# Side-chain swaps in a nanobody against a Streptococcus suis DUF4325 protein

The target was the DUF4325 domain-containing protein from Streptococcus suis.

Target sequence: MITIRLNFKKSLIAISGREFGKDVYRNQIRNYLVGNEPVSLEFPDNIEAVASSFPQGLFSEELEKIGYEGVRKKYSVHSNVDGFVENFWESFE

Starting nanobody, numbered sequentially along the chain: DVQLQASGGGSVQAGGSLRLSCVASQNILSFNVVGWYRQVPGSQRERVALILENTPFYAGSVEGRFTISRDNAKNSIYLQMNNLKPEDSAVYYCRAYSDGDYWGQGTQVTVSS

All structures and binding outcomes described here were computed, not measured.

Trial 1. Swapping T to E at position 55 of the binder was likely an improvement. In CDR2, T55 had made no stable contact, whereas E55 hydrogen-bonded to the backbone and side chain of target S52. The longer side chain probably reached a polar site that threonine could not. Binder R95 also came to rest against target I13, and this variant became the baseline.

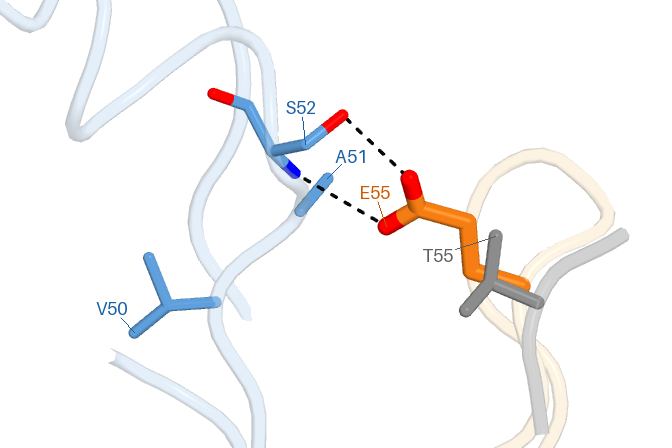
T to E at position 55, with the old side chain in gray, the new one in orange and target V50, A51 and S52 in blue. Each close-up shows one of several predicted models, with close polar atoms joined by dashes; the text counts only contacts that most of the models share.

Trial 2. Given E to K at position 55, A to W at position 59 and Y to D at position 97, the binder was predicted to bind far worse. In the baseline, E55 bonded to target S52, A59 grazed target D82, and Y97 in CDR3 lay against target I13 while hydrogen-bonding to the backbone of target S11. The variant could not be placed reliably on the target, and no single swap could be blamed. The baseline was kept.

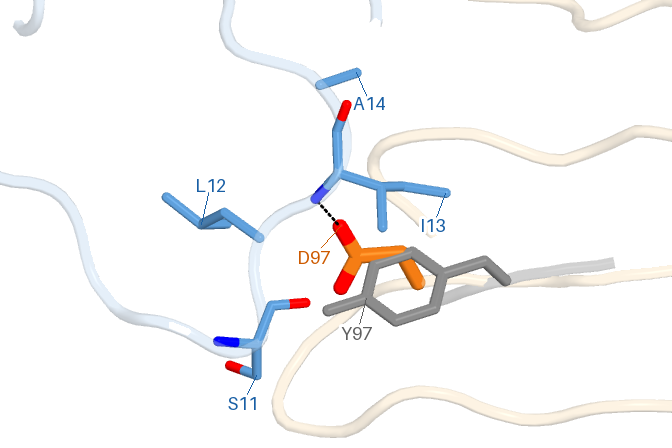
Y to D at position 97, with target S11, L12, I13 and A14.

Trial 3. The computed effect of L to I at position 50, L to K at position 52 and Y to K at position 97 was a large reduction in binding against the baseline. In CDR2, L50 had only brushed target E48 and A49, but L52 had covered target A14, A49, V50 and A51. Lysine plausibly suited neither that nonpolar patch nor the place of Y97 beside target I13, although no reliable binding geometry emerged to show this. The swaps were discarded.

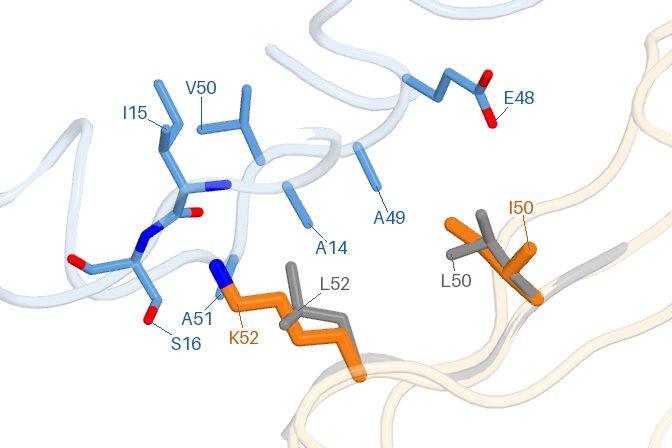
L to K at position 52 and L to I at position 50, laid onto the earlier design's pose, with target A14 to S16 and E48 to A51.

Trial 4. In the variant with R to N at position 95, predicted recognition of the target was poorer. R95 in CDR3 had formed a salt bridge with target E48 and leaned on target I13. Asparagine is neutral and much shorter, so it probably could do neither, though the variant's placement was uncertain. R95 stayed.

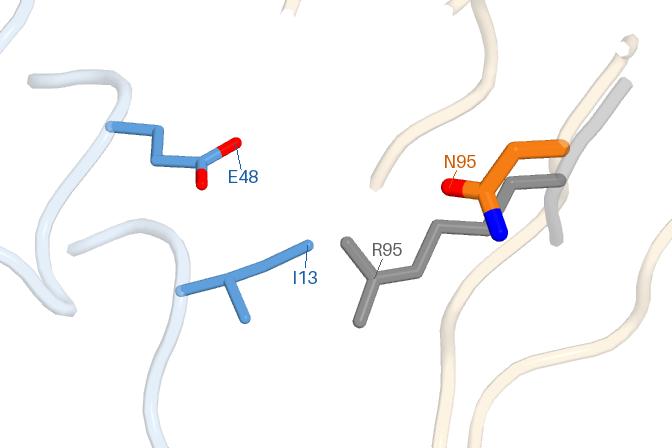
R to N at position 95, with target I13 and E48.

Trial 5. For Y to D at position 97 alone, the computed verdict was an impaired binder. D97 still touched target I13 but lost the hydrogen bond to the backbone of target S11, and a new contact between binder E55 and target A51 did not compensate. A short, charged side chain seemed a poor substitute for a ring that could cover isoleucine while extending a hydroxyl to the backbone. Y97 was retained.

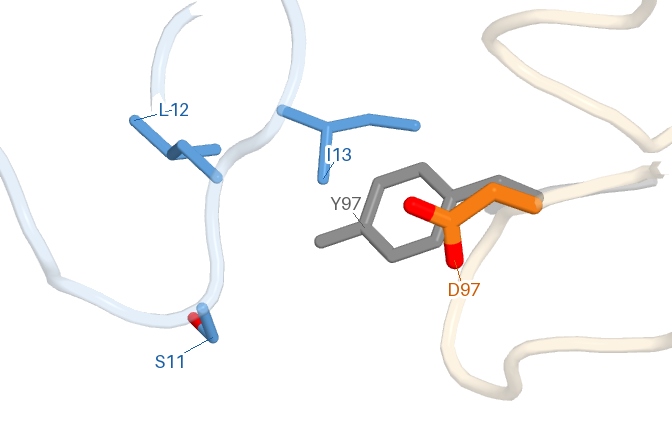
Y to D at position 97, with target S11, L12 and I13.

Trial 6. Swapping V to W at position 33 was likely a wash. V33 in CDR1 had rested on target I13, and tryptophan reached target A14 as well. However, packing was lost between binder Y37 and target E48, binder L52 and target V50, and binder R95 and target I13. These losses may have offset what the larger ring added, and the baseline kept V33.

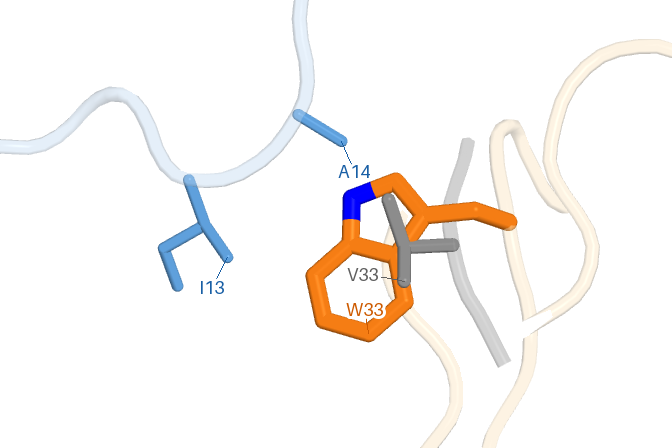
V to W at position 33, with target I13 and A14.

Trial 7. With L to I at position 52, the binder was expected to bind worse. Isoleucine kept contact with target A14 and A49 but not V50 or A51, perhaps because its branch lies closer to the backbone and it spanned less of the patch. Framework residue R47 gained a hydrogen bond to the backbone of target E48, while binder R95 came away from target I13. The swap was not adopted.

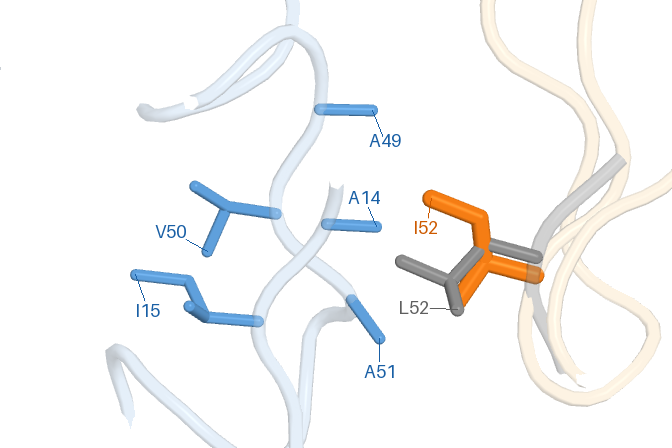
L to I at position 52, with target A14, I15, A49, V50 and A51.

Trial 8. Judged against the baseline, the modelled effect of E to R at position 55, R to Q at position 95 and Y to F at position 97 was a large reduction in binding. The swaps removed the carboxylate that bonded to target S52, the charge that paired with target E48 and the hydroxyl available to target S11. The loss of these polar groups was a plausible cause, but the variant gave no trustworthy complex and their shares could not be separated. The baseline stood.

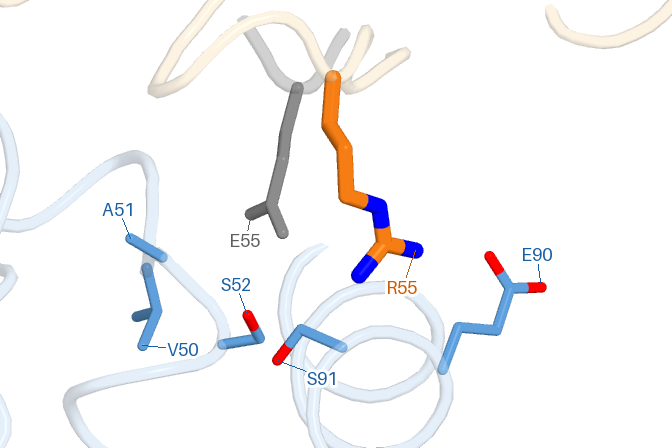
E to R at position 55, with target V50, A51, S52, E90 and S91.

Trial 9. In the variant with V to T at position 33, modelled recognition was poorer. Threonine has nearly the shape of valine but replaces a methyl with a hydroxyl, and the variant's contacts could not be established. Since tryptophan had been tolerated, the result suggested that a hydrophobic partner for target I13 mattered more than size. V33 remained.

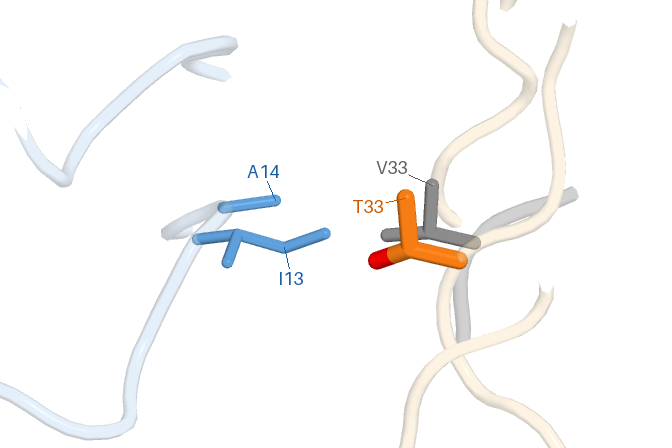
V to T at position 33, with target I13 and A14.

Trial 10. For L to F at position 52, the predicted verdict was a greatly improved binder. The ring kept contact with target A14 and A51 and exchanged A49 and V50 for I15 and S16, suggesting that a broad, flat side chain bridged these target loops better. In the binder's framework, R47 gained hydrogen bonds to target N87 and the backbone of target E48, and S61 gained one to target D82. Although binder R95 lost its packing against target I13, this variant became the baseline.

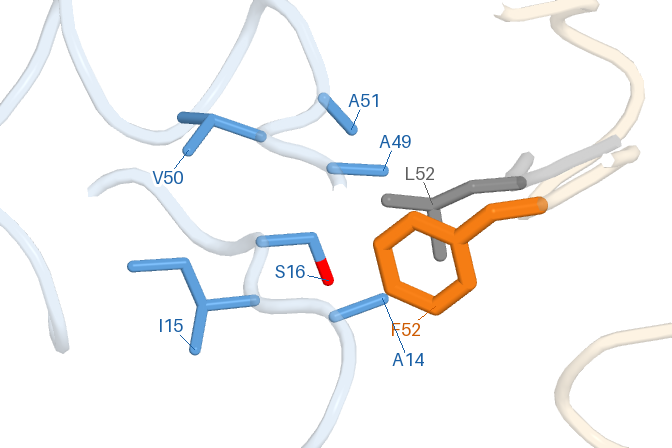
L to F at position 52, with target A14, I15, S16, A49, V50 and A51.

Trial 11. Combining E to Y at position 55, F to V at position 57 and A to K at position 59 was likely a major setback. Among these CDR2 residues, E55 had engaged target A51 and S52, F57 had lain across target A49, V50 and N87, and A59 had sat against target D82. Valine may have been too small, or tyrosine and lysine too bulky, but without a dependable model of the complex the cause stayed open. None was carried forward.

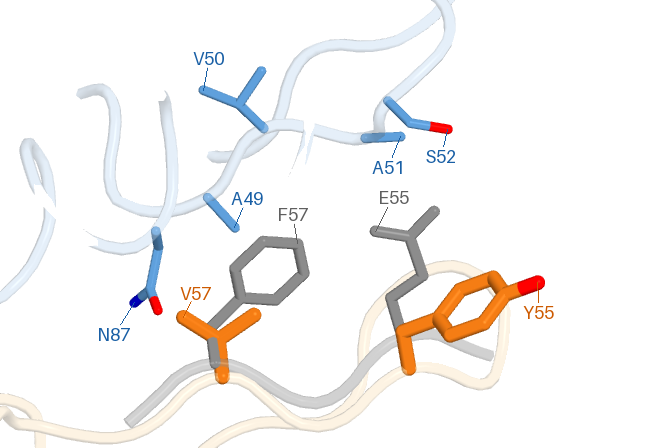
F to V at position 57 and E to Y at position 55, with target A49, V50, A51, S52 and N87.

Trial 12. Given N to S at position 32, P to I at position 56 and S to N at position 98, the binder was predicted to bind better. These residues, in CDR1, CDR2 and CDR3 respectively, had no lasting contact with the target before or after. New packing appeared between binder F52 and target A49, binder E55 and target S52, and binder R95 and target I13. An indirect change in loop shape was possible, but no swap could be credited individually. All three entered the baseline.

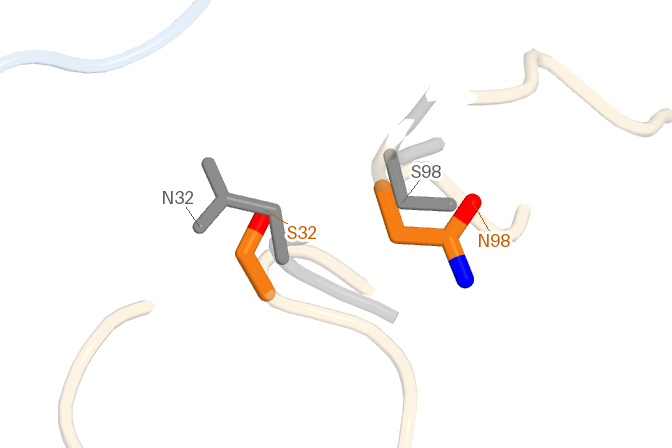
N to S at position 32 and S to N at position 98, with no target residue near enough to be drawn.

Trial 13. The computed effect of reverting F to L at position 52 was a large reduction in binding. Leucine kept target A14, A49 and A51 and regained V50, but gave up I15 and S16. This supported the inference that the ring's advantage lay in reaching those last residues. F52 stayed in the baseline.

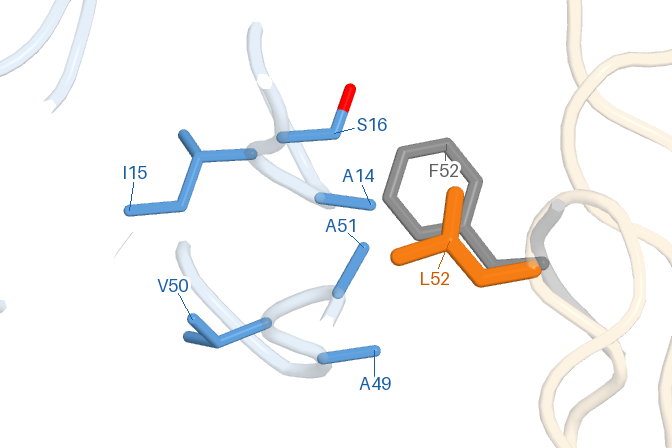
F to L at position 52, with target A14, I15, S16, A49, V50 and A51.

Trial 14. In the variant with D to S at position 101, predicted recognition was intact. Neither residue at this CDR3 position engaged the target consistently. The backbone hydrogen bond from binder G60 to target D82 disappeared at no evident cost, and the baseline kept D101.

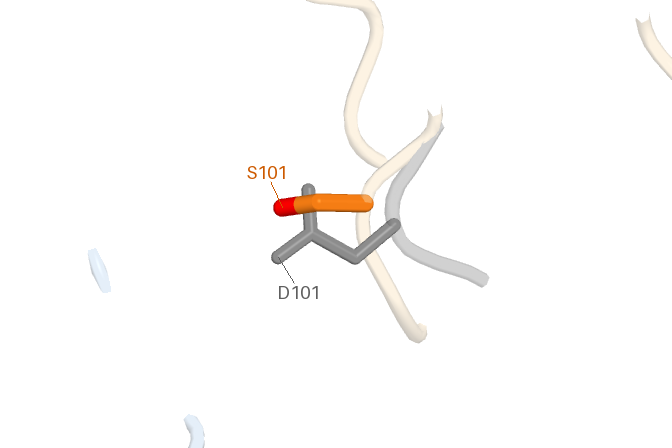
D to S at position 101, with no target residue near enough to be drawn.

Trial 15. For E to Q at position 55, the modelled verdict was an equivalent binder. Glutamine no longer packed against target S52, but it kept the hydrogen bonds to that residue's backbone and side chain, along with the contact with target A51. Reach and hydrogen bonding therefore seemed to matter more than negative charge. E55 was retained.

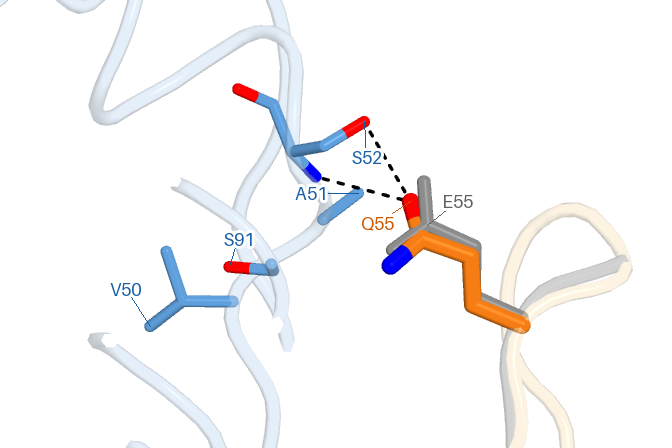
E to Q at position 55, with target V50, A51, S52 and S91.

Trial 16. Swapping R to I at position 95 was likely a setback. Isoleucine lost both the salt bridge to target E48 and the packing against target I13, and formed nothing stable in their place. Together with the asparagine result, this pointed to a need for a long, positively charged side chain. The swap was dropped.

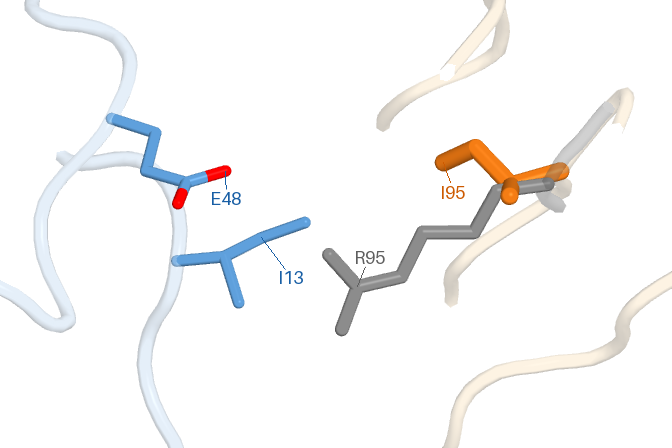
R to I at position 95, with target I13 and E48.

The best design was the baseline established in trial 12. It carried N to S at position 32, L to F at position 52, T to E at position 55, P to I at position 56 and S to N at position 98. Its interface was modelled with confidence, and it was predicted to bind far better than the starting nanobody.

Final sequence: DVQLQASGGGSVQAGGSLRLSCVASQNILSFSVVGWYRQVPGSQRERVALIFENEIFYAGSVEGRFTISRDNAKNSIYLQMNNLKPEDSAVYYCRAYNDGDYWGQGTQVTVSS

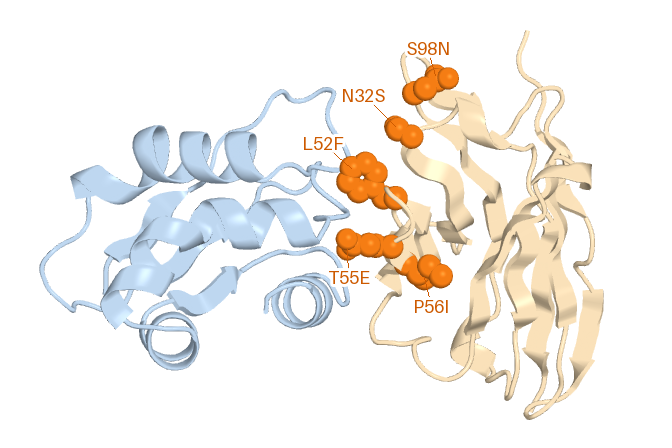
The final complex, with the target in pale blue, the binder in pale orange and the side chains that differ from the start as orange spheres.

The predictions favored an aromatic ring at binder position 52, spanning target A14, I15, S16, A49 and A51. Around it, they favored glutamate or glutamine at position 55 to hydrogen-bond with target S52, arginine at 95 to pair with target E48, tyrosine at 97 for target S11 and I13, and a hydrophobic residue at 33 against target I13. Binder F57 added packing, and binder Y37, R47, E53, Y58, G60 and S61 added hydrogen bonds, although none of these was tested alone. The predictions disfavored leucine or isoleucine at 52, shorter neutral residues at 95, aspartate at 97 and threonine at 33, as well as every combination tried that replaced several contacting residues at once.